The starting design is a nanobody that sits against the strands and nearby loops of a lipocalin-like domain-containing protein from Dyadobacter.

Target sequence: MKKVISLISFTLLFGLTAFQCSDSDAEGEQRLCCAMPPCSDVASLSGTWRLVAYQNNVSGILDSDPDIEGRGVVFTFTDSGKDGKINGHTVANEIEGAYTISSACGLTIDTFGGTKVGEPGWSGKAWLASGATGSYKRNGNQLVLGFQNGEYRMIFKKQ

Starting design: QLQLVESGGGLVQAGGSLRLSCTASGFSFVMGWFRQGPGKEREFVASITWISGNTYYADSVKGRFTISRDNAKNTLYLQMNSLKSEDTAVYYCAAISEGYYPSPTREESFDYWGKGTRVTVSS

The predicted pose of the binder on its target:
Amino acid sequence: MKKVISLISFTLLFGLTAFQCSDSDAEGEQRLCCAMPPCSDVASLSGTWRLVAYQNNVSGILDSDPDIEGRGVVFTFTDSGKDGKINGHTVANEIEGAYTISSACGLTIDTFGGTKVGEPGWSGKAWLASGATGSYKRNGNQLVLGFQNGEYRMIFKKQ
Amino acid sequence: QLQLVESGGGLVQAGGSLRLSCTASGFSFVMGWFRQGPGKEREFVASITWISGNTYYADSVKGRFTISRDNAKNTLYLQMNSLKSEDTAVYYCAAISEGYYPSPTREESFDYWGKGTRVTVSS
Repeated sequence: MKKVISLISFTLLFGLTAFQCSDSDAEGEQRLCCAMPPCSDVASLSGTWRLVAYQNNVSGILDSDPDIEGRGVVFTFTDSGKDGKINGHTVANEIEGAYTISSACGLTIDTFGGTKVGEPGWSGKAWLASGATGSYKRNGNQLVLGFQNGEYRMIFKKQ
Repeated sequence: QLQLVESGGGLVQAGGSLRLSCTASGFSFVMGWFRQGPGKEREFVASITWISGNTYYADSVKGRFTISRDNAKNTLYLQMNSLKSEDTAVYYCAAISEGYYPSPTREESFDYWGKGTRVTVSS
């Protein structure tokens, strides 16, 4: 019967779509990031960005900045072509790094380092790992960074 | 092992200029200059963060000395202008190789050191 072959084909095509954002309808429209295209025409992280939250990649739970009036975590990204530099600070420390961007919003943290004084727990999670690979998504005044095998994504707002 | 080789020291008259160079055999997060004058303890002069190029200066040299780097050559520079007799010292190139360090200006953060180059400022 020709219908059975057509149903199998539709099921395979339907199973391959990543467009259907999760079962979390309360976050479905808020999770437009799941359905959104990879990135904007501007392939650049350049700007000064304040970290507002980490979001757990599995549960979607936000871990927001506990001191929004404080110094915070602020990274300045400056790229030219595919190569970029990071400078800025966490709550307690000064940081710097280098990164490379690639097609389809690919991101590699080539190196990352800084001062090592006492750090609040929330702020300490913002330390990037040298050699980490992942992606970025930029939409207006929001920047989201995610890394392969990372537990959470980092949500920044442009300053 | 990171190796640091200074050059450019010498004798110069007060008010004159001198440029020190330091070539590193590999990457470090911070490079800088310390100096030890006759009968004095070694003191911080200037440092620069390698990736971002953020600079730090001792108050005694601000406005007279300029630290810079050439990342492609792994070379650190110190341009010394308006030299004074008080600038007479052995100048040491130093580096912070660890990605996490207490301070970019404190001697204990620097884990690699050159042999030094002598600068003598005559009146």

Nothing here has been made or tested; structures and binding effects alike are predictions. Numbering runs sequentially along each chain, without an antibody scheme.

The binder's Thr49, Ile51 and Ser52 gather around the target's Glu96, while its Phe29 rests against target Phe112 and Gly113. Binder Gly99 and Tyr101 pair backbone to backbone with the target around Gly114. Each step tests a mutation on the parent, the best design so far.

Binder Ser52 lies against target Glu96 and hydrogen-bonds to it. Is binding lost with S52F? Yes, predicted binding declines, and the parent stays. The variant cannot be placed reliably, but a phenyl ring may be too bulky here.

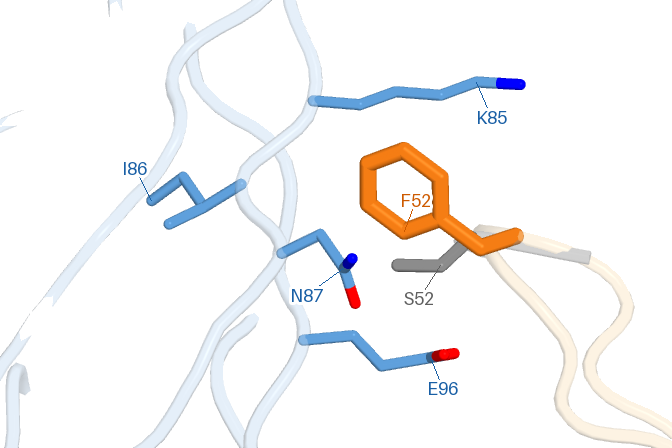
S52F, with the old side chain gray, the new one orange, and target Lys85, Ile86, Asn87 and Glu96 blue. Only one of the repeated predictions is pictured each time, with dashes for its possible hydrogen bonds; some don't hold up in repeat predictions, and the text doesn't count them.

Binder Tyr101 covers target Gly114 and Thr115, with backbone bonds to Gly114 and Lys116. Does Y101N compromise recognition? Yes, modelled recognition suffers. No dependable pose emerges; perhaps the small amide cannot replace the ring's broad surface.

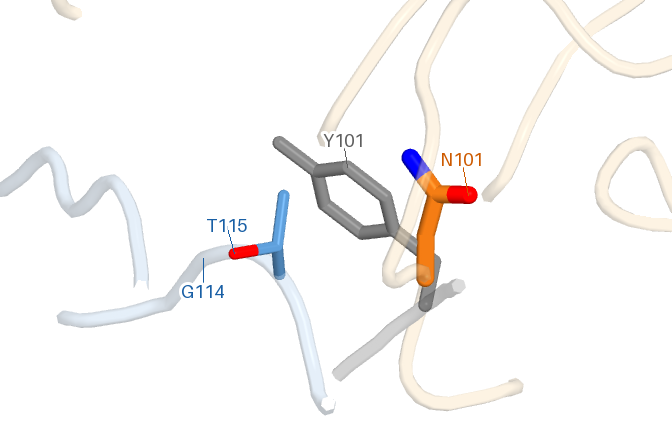
Y101N, laid onto the parent's pose, beside target Gly114 and Thr115.

In which direction does F29N push binding, given that the binder's ring rests on target Phe112 and Gly113? Downward, in the prediction. The new contacts are uncertain, though a short polar side chain probably sacrifices nonpolar packing.

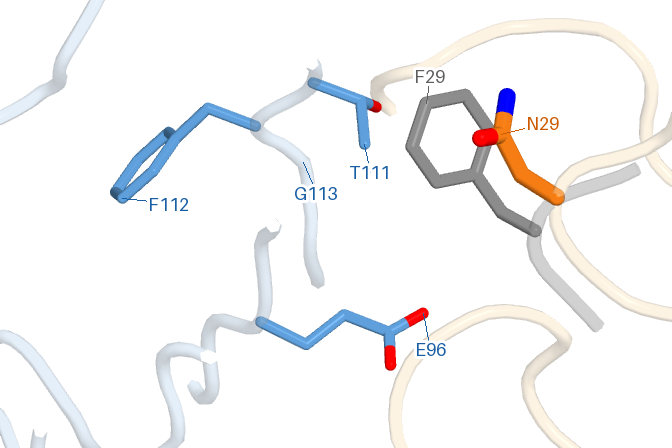
F29N with target Glu96, Thr111, Phe112 and Gly113.

Binder Gly99 shares a backbone hydrogen bond with target Gly114. Where does G99S belong: stronger binder, weaker binder, or no change? It is a stronger predicted binder and becomes the parent. The bond persists, and binder Ser52 gains contact with target Asn87. Serine adds no contact of its own, so it may help by making the loop less flexible.

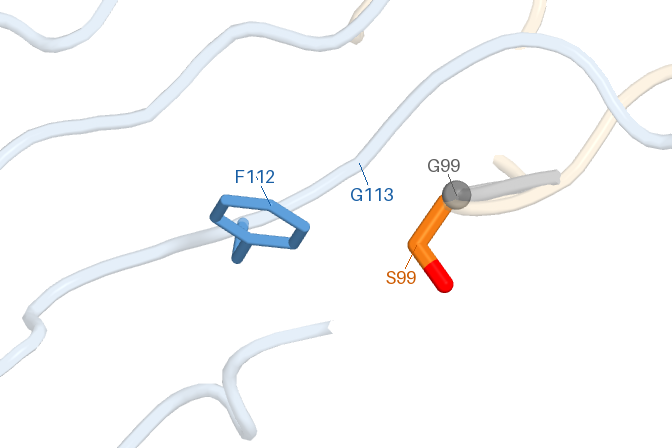
G99S near target Phe112 and Gly113.

Does F29V, replacing the ring against target Phe112 and Gly113, improve complementarity? No, computed binding worsens greatly. The model finds no convincing placement. Valine is nonpolar but short and branched, which suggests that greasiness alone is insufficient here.

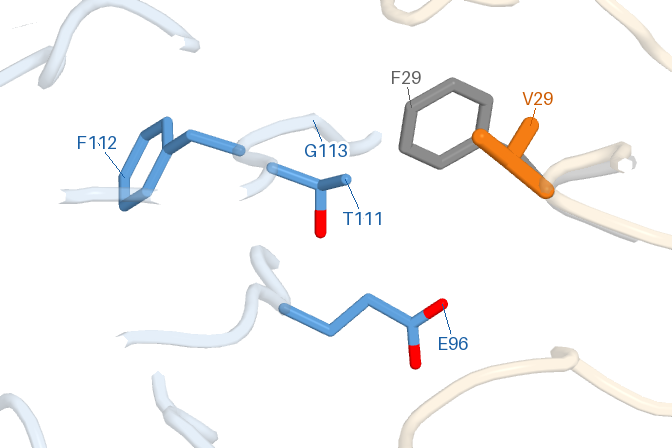
F29V beside target Glu96, Thr111, Phe112 and Gly113.

Y101F removes only the hydroxyl from the binder ring lying over target Gly114 and Thr115. Is binding lost? Yes, predicted binding falls sharply, and the pose is unresolved. The parent's contacts do not explain this, since its hydrogen bonds to the target here use only backbone.

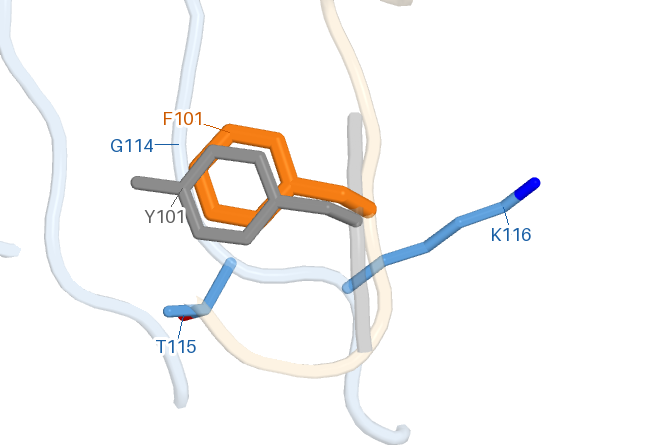
Y101F with target Gly114, Thr115 and Lys116.

Binder Asn54 hydrogen-bonds to target Asn87. Does N54R compromise recognition? No, recognition is predicted to improve, and the mutation is carried forward. Arg54 lies against target Glu94 and forms a salt bridge with it. Its length and positive charge probably let it use an acidic partner beyond asparagine's reach.

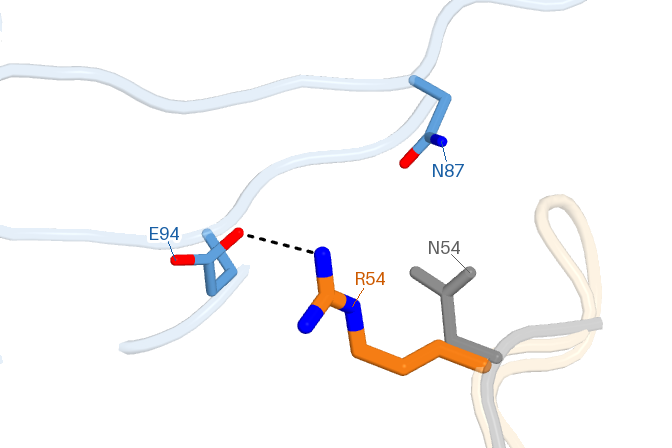
N54R with target Asn87 and Glu94.

F29Y adds a hydroxyl to the binder ring that meets target Phe112 and Gly113. Which way does it push binding? Downward, by the model. Tyr29 hydrogen-bonds to target Thr111 but gives up the earlier packing. The polar bond apparently fails to repay that loss.

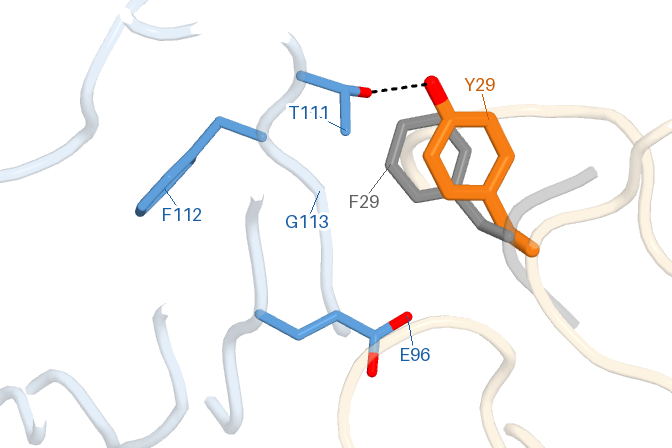
F29Y among target Glu96, Thr111, Phe112 and Gly113.

Y101W enlarges the binder ring over target Gly114 and Thr115. Is the result stronger, weaker or unchanged? It is a far weaker predicted binder. Trp101 keeps the backbone bonds and also reaches target Gly113, while binder Ser52 loses contact with target Asn87. The larger ring may shift the binder unfavorably, though these contacts hardly account for so large a drop.

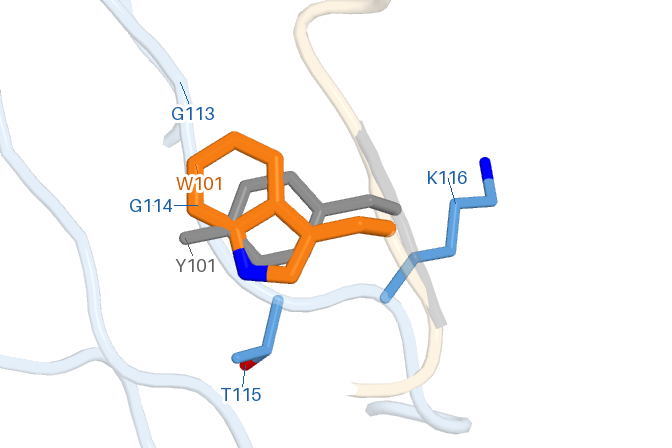
Y101W alongside target Gly113, Gly114, Thr115 and Lys116.

Binder Ile51 nestles against target Lys85, Glu96 and Gly97, with a backbone hydrogen bond to Glu96. Does I51Y improve the fit? No, expected binding becomes much worse. Without a trustworthy pose, we can only infer that the long, rigid ring crowds a space suited to isoleucine.

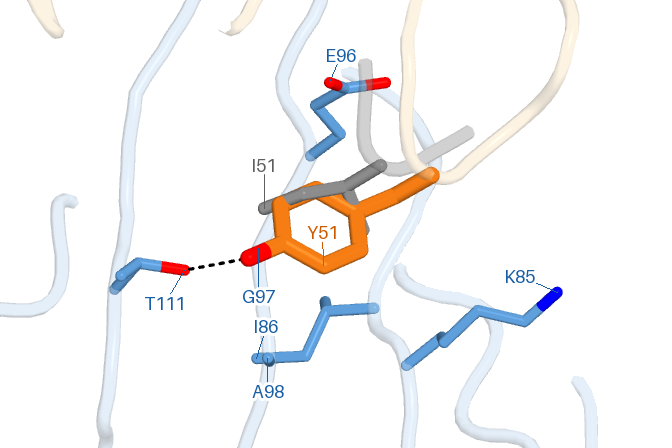
I51Y with target Lys85, Ile86, Glu96, Gly97, Ala98 and Thr111.

Binder Ser52 now touches target Asn87 and holds Glu96 through both side chain and backbone. Is binding lost with S52P? Yes, computed binding drops steeply. The placement is uncertain, but proline has neither a hydroxyl nor a backbone amide hydrogen to offer Glu96, and it may also distort the loop.

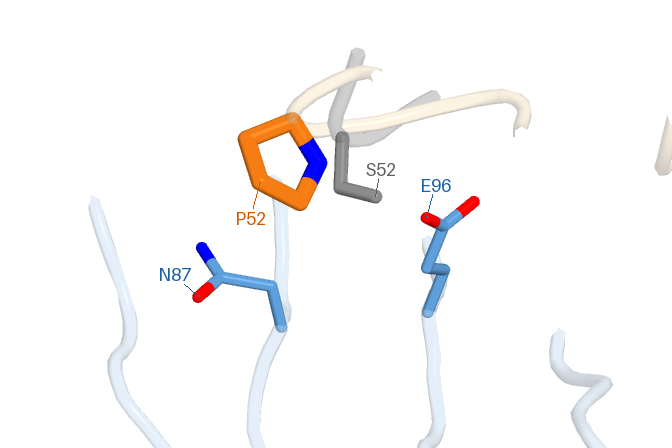
S52P beside target Asn87 and Glu96.

Binder Trp50 only grazes target Glu96. Does W50L compromise recognition? Yes, predicted recognition is impaired. Leu50 makes the same glancing contact, so the interface offers no explanation. Tryptophan may instead support the binder's own loop.

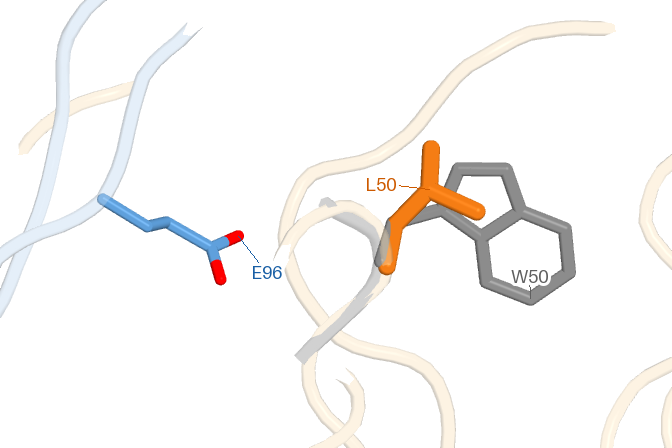
W50L near target Glu96.

In which direction does S52I push binding, when the serine it replaces touches target Asn87 and hydrogen-bonds to Glu96? Upward in the prediction, giving a new parent. Ile52 loses the side-chain bond, keeps the backbone bond, and spreads across target Lys85, Ile86, Asn87 and Glu96. Binder Ile51 gains a backbone bond to Lys85, although binder Arg54 loses its packing against Glu94. Added nonpolar surface seems to outweigh the hydroxyl, provided it comes without phenylalanine's bulk or proline's constraints.

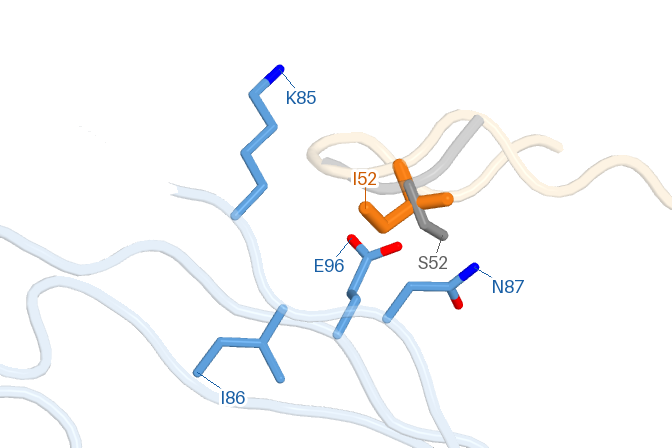
S52I with target Lys85, Ile86, Asn87 and Glu96.

Binder Thr49 touches target Glu96 and hydrogen-bonds to it. Does T49R sort as stronger, weaker or unchanged? Weaker, as modelled, so the parent stays. Arg49 forms a salt bridge with Glu96 and bonds to the backbone of target Ile95, and binder Phe29 and Tyr101 also gain contacts with Glu96. However, binder Ile51 and Ile52 lose their backbone bonds to it, and Ile52 leaves target Lys85. The charge pair probably disrupts a better arrangement.

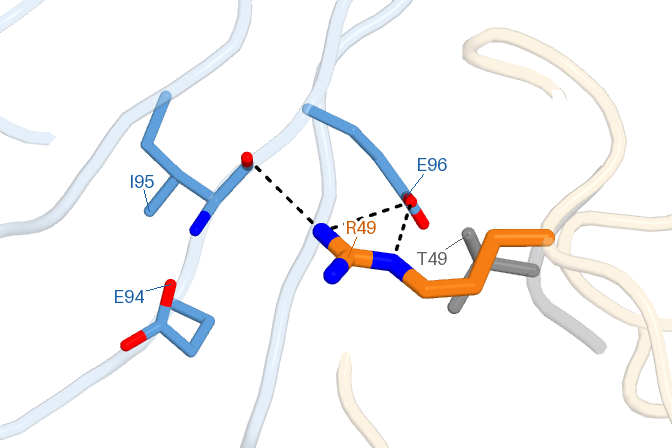
T49R beside target Glu94, Ile95 and Glu96.

Binder Tyr100 leans on the target's loop residues Lys116 and Trp127. Does Y100E improve complementarity? Yes, predicted binding improves, and the mutation is kept. Glu100 touches the same residues. Its negative charge may suit the nearby lysine, although no salt bridge appears.

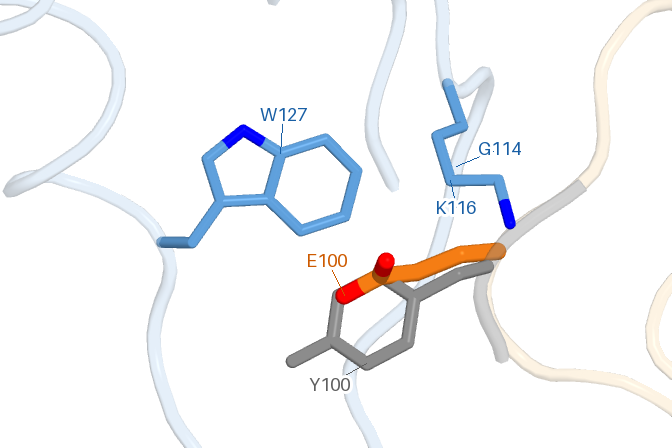
Y100E with target Gly114, Lys116 and Trp127.

The best design overall carries G99S, N54R, S52I and Y100E. It is predicted to bind far better than the start, with a confidently modelled interface.

Final design: QLQLVESGGGLVQAGGSLRLSCTASGFSFVMGWFRQGPGKEREFVASITWIIGRTYYADSVKGRFTISRDNAKNTLYLQMNSLKSEDTAVYYCAAISESEYPSPTREESFDYWGKGTRVTVSS

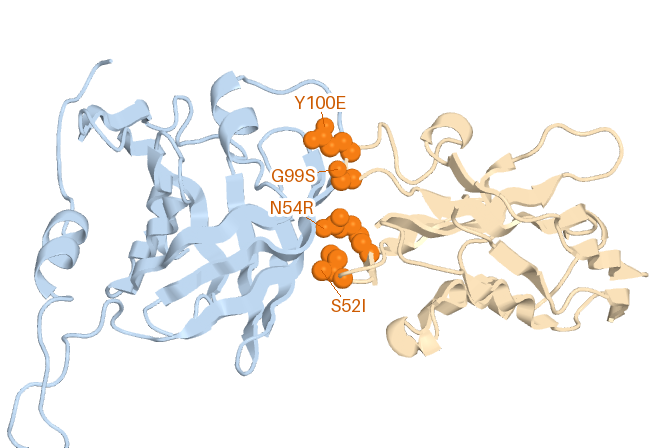
The whole final complex, with the target pale blue, the binder pale orange, and side chains that differ from the start as orange spheres.

What, then, does this target want? The predictions favor preserving backbone hydrogen bonds, from binder positions 51 and 52 to target Glu96, and from 99 and 101 to the target's Gly114 to Lys116 stretch. Around these they favor isoleucine at 51 and 52, threonine at 49, tryptophan at 50 and serine at 99. The aromatic contacts at 29 and 101 look exacting, with phenylalanine and tyrosine respectively beating every replacement tried, even close relatives.

Charge is favored selectively: glutamate at binder position 100, beside target Lys116, and arginine at 54. In the final model that arginine bonds to target Asn87 and the Ile95 backbone, without the Glu94 salt bridge, so its reach may matter as much as its charge. The predictions argue against aromatic bulk at 51 or 52, proline at 52, and an arginine at 49 that gains a salt bridge at the expense of backbone bonds.